# Mutating a minibinder against a nucleotidyl transferase domain protein

The target was a polymerase nucleotidyl transferase domain-containing protein from Verrucomicrobiota.

Target sequence: MNHATFSRKGGRARSLAKTIANRAKAVAYWEARRSGRATAARRRSPPPAPAVIGQLLADYCRRVGITRLELFGSTARGQAKAGSDVDLIATFRDNPGLRFFTMEDEMAAILGVPVHLLTRDAVDEMTNPYRRASILADAKEL

Starting minibinder: MPFTEEDLEIIRELARQFGKRNLRAARRKIRKFVEHVFPGNPERRAEQFEEILEVFEEFAAEQ

This is the structural model for those sequences.
Amino acid sequence: MNHATFSRKGGRARSLAKTIANRAKAVAYWEARRSGRATAARRRSPPPAPAVIGQLLADYCRRVGITRLELFGSTARGQAKAGSDVDLIATFRDNPGLRFFTMEDEMAAILGVPVHLLTRDAVDEMTNPYRRASILADAKEL
Amino acid sequence: MPFTEEDLEIIRELARQFGKRNLRAARRKIRKFVEHVFPGNPERRAEQFEEILEVFEEFAAEQ
């Protein structure tokens, strides 16, 4: 089996397909969050296991310059339910700039569930020490 | 610093997602962005928030 050949041929086509899929998922996700309950009911899948999340996002992190990715919240505690967000903390090599706007939706498209993304710098500067401690107590490096 | 073409397309995409009817949600997303990308720099956050919001509103009005 030749996975490498398949990956090489898919670079540009995969990028276009990913852009199209991300756009469609972002619109559907955004409309679900805006409209509330009916659309939330349609997204009943629980998040993937932490190891699977790490595997699914590894290539994405490399491409966008995330050098460390951590899981927190209910998924990190093994308590995620259908409709739960995947809560992530990203450490960036360089400031992501406006690309940060698209990353939650891009990650959500890869994982098939909603993503709540924080930067490590913002977590480190949280003024609420109880929230910071709660987040960091749960944190699990992926 | 001036917005690049990629920056403008990102803001235009936000305007498509939220439109002018959902300005409150758009403002929350812009707030989250500046808080996470400009930690420790309140003046820079305020400047970037205003700049992004202005361009967002212009694109939203074009729809």

All structures and binding changes described here were computed predictions, and none was measured.

Trial 1. With N22R+K29F+I30M+K32R present, the binder's predicted hold on the target loosened greatly. In the starting design, binder K29 and I30 lay against target F101, while K32 formed a salt bridge with target E104 and a hydrogen bond to the L117 backbone. The mutant could not be placed reliably, so the loss could not be traced to one mutation.

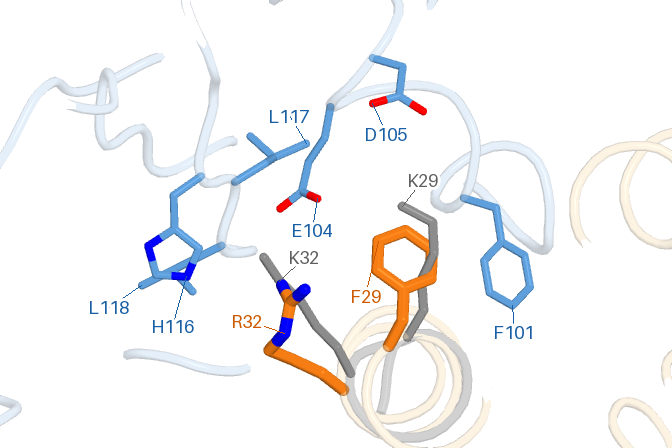
K32R and K29F overlaid on the earlier pose near target F101, E104 and L117, with old side chains gray, new ones orange and target residues blue. Each close-up shows one of several predicted models, with close polar atoms joined by dashes; some don't hold up in repeat predictions, and the text doesn't count them.

Trial 2. The E9D+R16N+Q17I+F18W mutant was expected to bind less avidly than the working design, still the starting sequence. Of these helix 1 residues, only Q17 had reached the target, grazing its W30 and D105, and I17 met target V27 instead. The binder shifted and gained salt bridges from E6 to target R99 and from K29 to target D105. These contacts did not explain the decline.

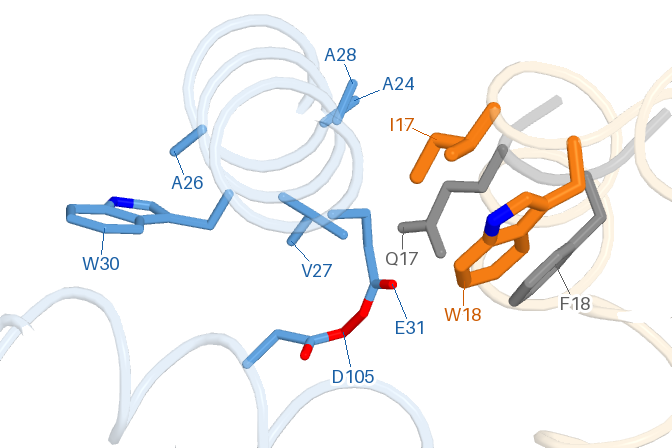
Q17I and F18W, with target V27, W30 and D105.

Trial 3. For predicted binding, D7W+N22H+K29E+V37W was strongly detrimental. Binder D7 had touched target L98, and V37 had rested on target F100 while hydrogen bonding to N95 through its backbone. No trustworthy complex emerged. Tryptophan may have been too bulky at position 37, but the mutation at 7 or the charge reversal at 29 could also have been responsible.

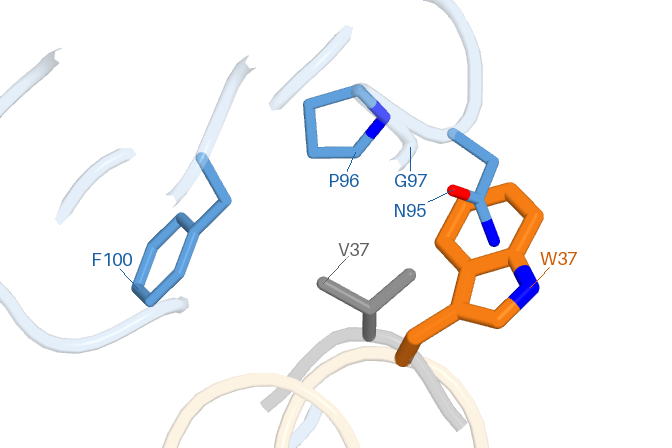
V37W overlaid on the earlier pose, with target N95, G97 and F100.

Trial 4. Grafting F3Y+D7Q+I10R+Q17V onto the working design greatly loosened its modelled grip. Binder F3, D7 and I10 had all gathered around target L98, with I10 also reaching R99 and F101. The mutant's position was uncertain. I10R was a plausible cause, since it put a positive charge among hydrophobic groups and near a target arginine, but it was not tested alone.

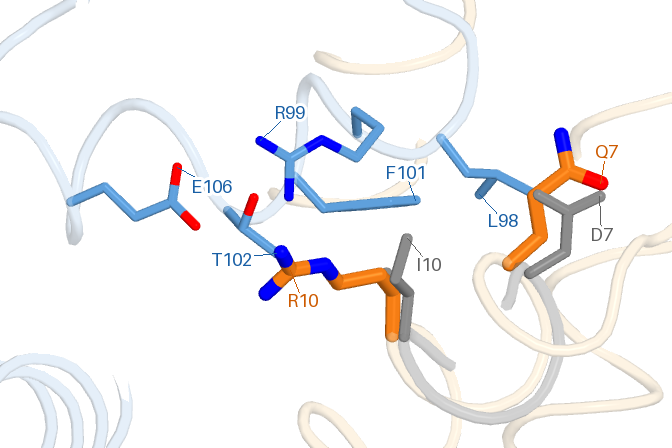
I10R and D7Q overlaid on the earlier pose, with target L98, R99 and F101.

Trial 5. With P39G alone, the predicted hold became far weaker. Binder P39, in the loop after helix 2, had sat against target D121 and E125, and the mutant had no dependable placement. Glycine offers no side chain and allows much more backbone freedom than proline, so it may have both removed a contact surface and slackened the loop.

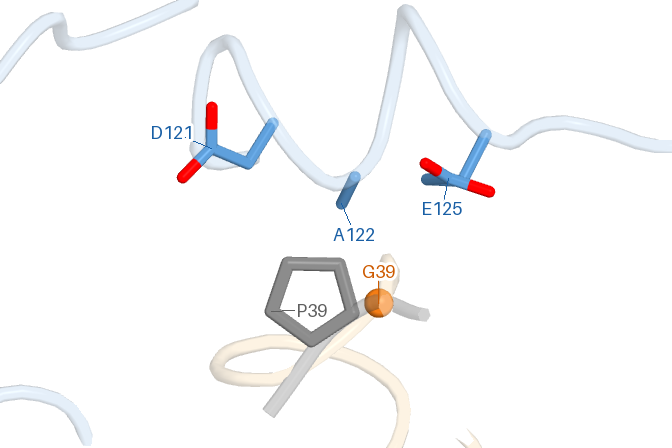
P39G, with target D121, A122 and E125.

Trial 6. The E13Q+K29F+F33K+H36N mutant was expected to bind far more avidly, and it became the working design. Binder F33 in helix 2 had covered target G97, L98, F100 and F101. K33 kept contact with both phenylalanines and formed a salt bridge with target E104, while binder K32 lost its bonds to E104 and L117 as the binder moved. Lysine plausibly suited this spot because its hydrocarbon stem can lie along aromatic rings while its tip reaches an acid. Binder N36 kept the histidine's contacts and added side-chain hydrogen bonds to target T119. F29 only brushed target F101, and Q13 made no lasting contact. The credit belonged to the set as a whole.

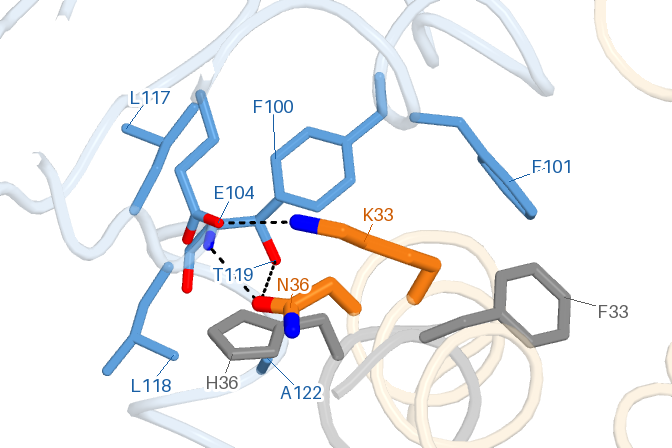
H36N and F33K, with target F100, F101, E104 and T119.

Trial 7. For predicted binding, N36Q was beneficial, and it was carried forward. Binder Q36 still lay against target F100 and L118, and both its backbone and its side chain still hydrogen bonded to T119. It gave up the asparagine's bond to the T119 side chain and its packing against T119 and A122. The longer amide may have fitted better in this design, but the contacts did not account for the gain.

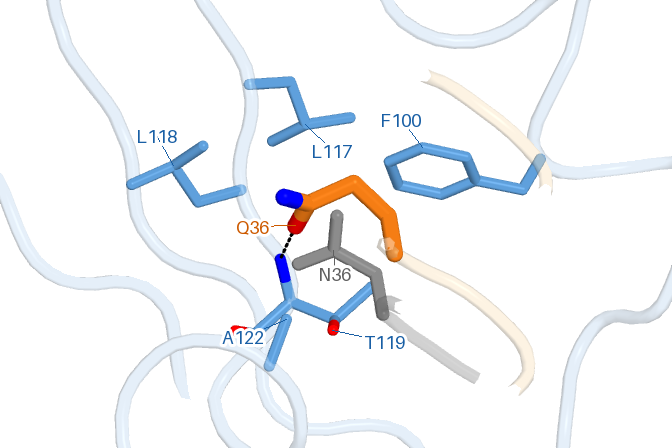
N36Q, with target F100, L118, T119 and A122.

Trial 8. Adding F18Y+I30A+K33N+V34Q to the working design sharply weakened its computed grip. Binder N33 still touched target F100 and F101, but being short and uncharged, it could not keep the salt bridge with E104. Binder K32 took that bridge back and Q34 made fuller contact with target F101, without rescuing the design. Losing K33 was a likely contributor, though the accompanying mutations prevented a firm assignment.

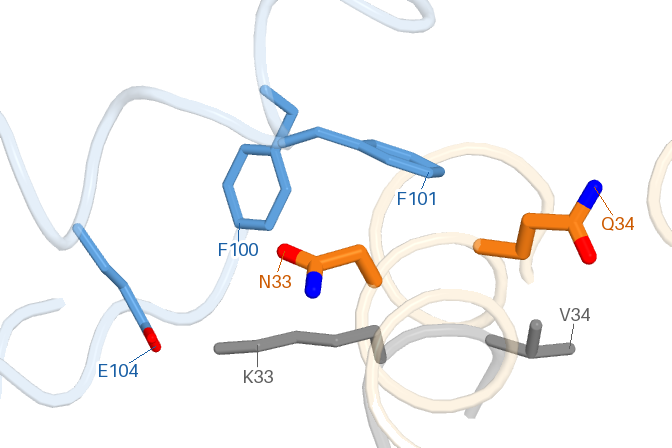
K33N and V34Q, with target F100, F101 and E104.

Trial 9. With F18Y+I30T+Q36I+P39A present, the predicted hold stayed about the same, and the working design was retained. Binder I36 lost the glutamine's side-chain hydrogen bond but kept its own backbone bond to target T119, and it nestled against F100, L118, T119 and A122. Binder A39 still met target A122 and E125, though no longer D121. The binder shifted, and T30 and V34 settled against target F101. Added packing may have offset the losses, and proline was evidently not indispensable at 39 in this combination.

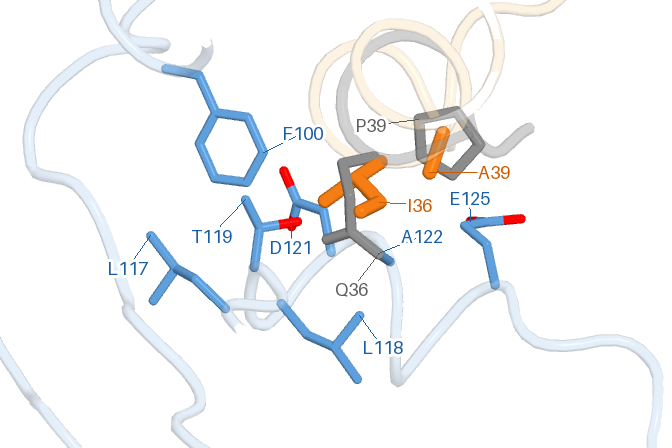
Q36I and P39A, with target F100, T119, A122 and E125.

Trial 10. The F3E+R16F+F29N+P39Q mutant was expected to bind far less avidly than the working design. Binder F3 had leaned on target L98, F29 on target F101, and P39 on target D121, A122 and E125. Making all three polar probably cost nonpolar contact across the site, but the model gave no credible arrangement in which to check this.

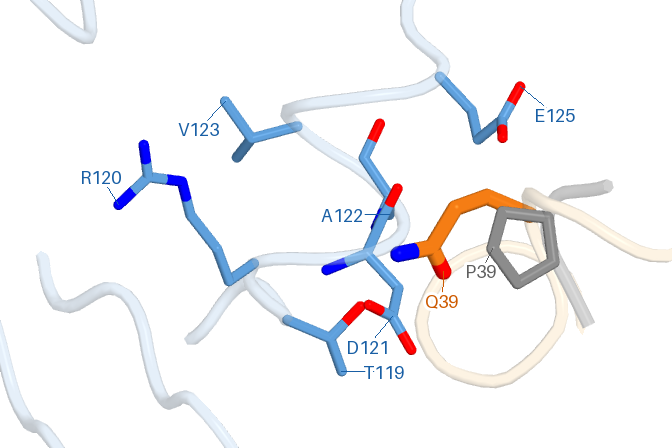
P39Q overlaid on the earlier pose, with target D121, A122 and E125.

Trial 11. For modelled binding, D7E+N22R+V34L+F38Y was beneficial, and this became the working design. Binder E7 kept the aspartate's contact with target L98, and R22 stayed clear of the target. L34 rested on target F101, which the shorter valine had only skimmed, and Y38 came into light contact with target N95 and G97. Binder I30 also closed on F101, and I10 reached target T102. Fuller hydrophobic packing around F101 was a reasonable explanation, although no mutation was isolated.

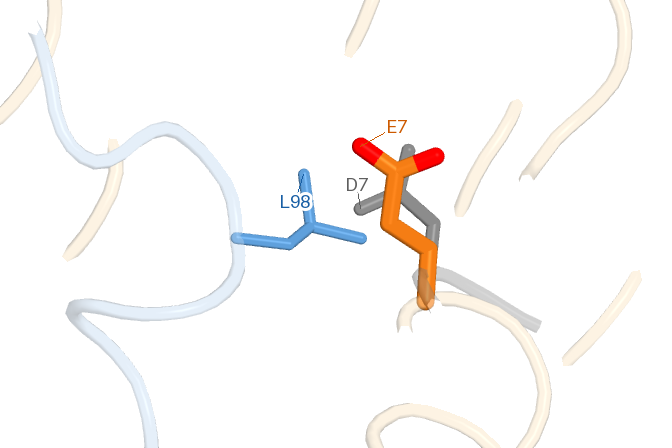
D7E, with target L98.

Trial 12. Introducing Q36N left the predicted grip essentially unchanged, so Q36 stayed. Binder N36 kept the same hydrogen bonds to target T119 and added packing against T119 and A122. Glutamine's advantage in trial 7 did not recur, suggesting that the choice between these amides depended on the surrounding residues.

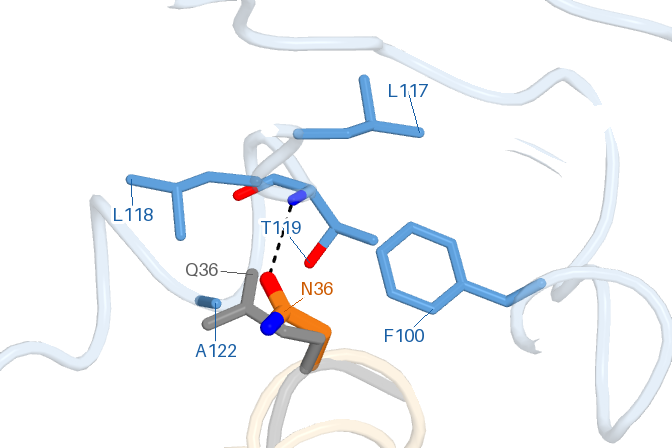
Q36N, with target F100, L118, T119 and A122.

Trial 13. With E7R+F29M+Y38F+I52V present, the computed hold loosened. Binder R7 and M29 kept their predecessors' contacts with target L98 and F101, respectively, while F38 lost the faint touch on target G97. In helix 3, I52 had spanned target L98 and F101, but the smaller V52 reached only L98. Thinner cover over F101 may have contributed, though the binder also shifted.

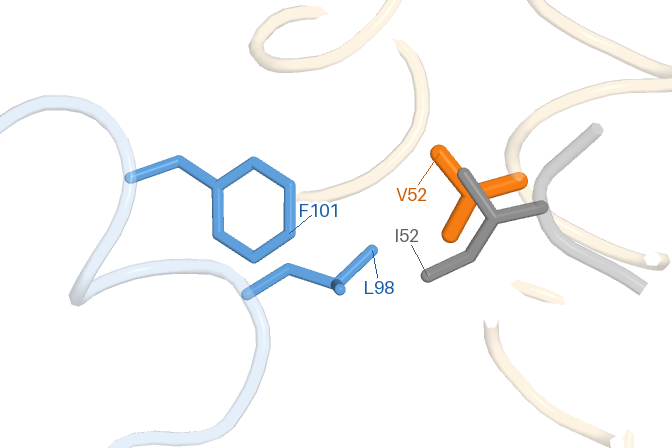
I52V, with target L98 and F101.

Trial 14. The E6T+I10H+F29M+Y38P mutant was expected to bind far less avidly. Binder E6 had lain along target R99, and I10 against target L98, R99 and T102. No convincing complex was predicted. As in trial 4, a more polar residue at position 10 accompanied a large loss, but removing the acid near R99 or putting proline in the loop could also have mattered.

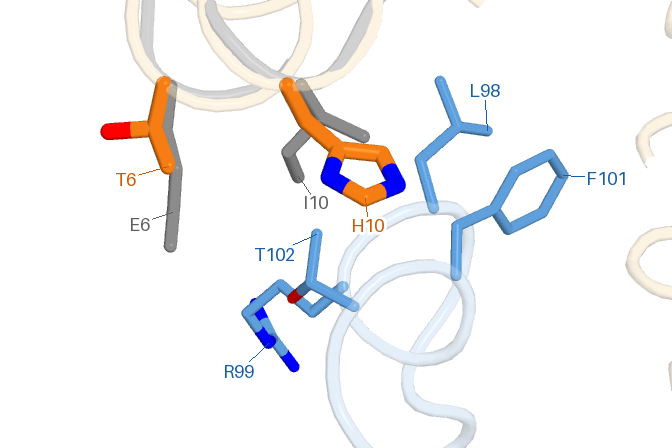
I10H and E6T overlaid on the earlier pose, with target L98, R99 and T102.

Trial 15. For predicted binding, E7D+F29K+K33F+Q36N was highly detrimental. It restored the starting residues at 7, 29 and 33. Binder F33 again spread over target G97, L98, F100 and F101, but the salt bridge with E104 was gone. The binder moved, and its L34 and I52 lost target F101, although I10 regained that ring and E6 paired with target R99. Q36N alone had been neutral, which pointed toward the reversions.

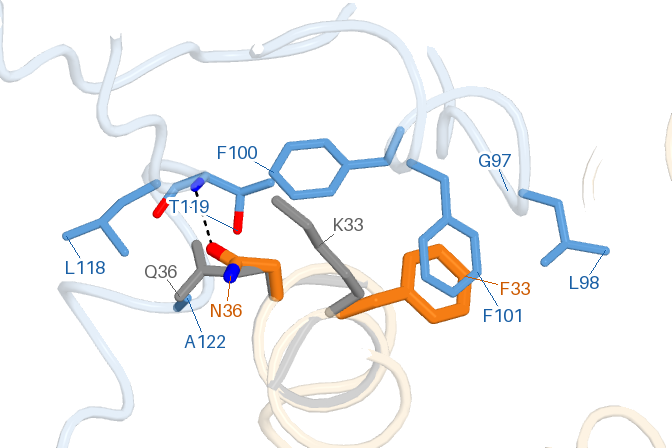
Q36N and K33F, with the old binder overlaid on the new pose near target F100, F101 and T119.

Trial 16. Placing K33W in the working design greatly loosened its predicted grip. Binder W33 still touched target F100 and F101 but formed no salt bridge with E104. Binder I30 and L34 also lost F101, while I10 gained it. This single mutation showed that position 33 mattered in its own right. Tryptophan, phenylalanine and asparagine all lacked lysine's charge, so the bridge probably counted, and the bulky indole may also have disturbed neighboring packing.

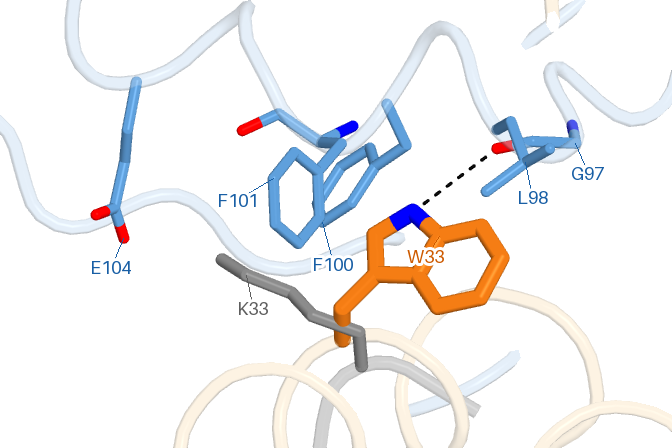
K33W, with target F100, F101 and E104.

The best design overall came from trial 11 and was predicted to bind far better than the starting sequence. It carried D7E+E13Q+N22R+K29F+F33K+V34L+H36Q+F38Y.

Final minibinder: MPFTEEELEIIRQLARQFGKRRLRAARRFIRKKLEQVYPGNPERRAEQFEEILEVFEEFAAEQ

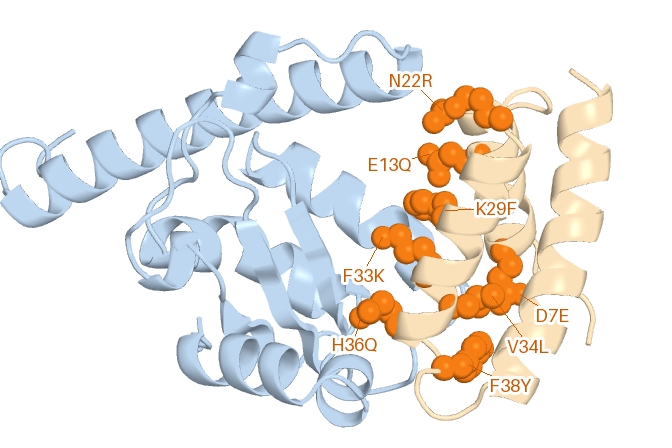
The final complex, with the target pale blue, the binder pale orange and side chains that differ from the start as orange spheres.

The predictions favored a binder that covered the target's hydrophobic L98, F100 and F101 and made polar bonds beside them. Binder F3, E7, I10, I11 and I52 surrounded target L98, while L14, F29, I30, L34 and I52 enclosed target F101, so mostly hydrophobic side chains suited these positions. The clearest preference was for lysine at binder position 33, lying against target F100 and F101 and pairing with E104. At binder position 36, glutamine or asparagine served, and isoleucine was tolerated in one combination, each keeping the backbone hydrogen bond to target T119. Binder V37, against target N95, G97 and F100, and P39, against target D121, A122 and E125, completed the interface.

Single mutations argued against tryptophan at binder position 33 and glycine at 39. With less certainty, because they came in groups, the predictions also disfavored phenylalanine or asparagine at 33, polar replacements for F3 or I10, a bulky residue at 37 and a smaller one at 52.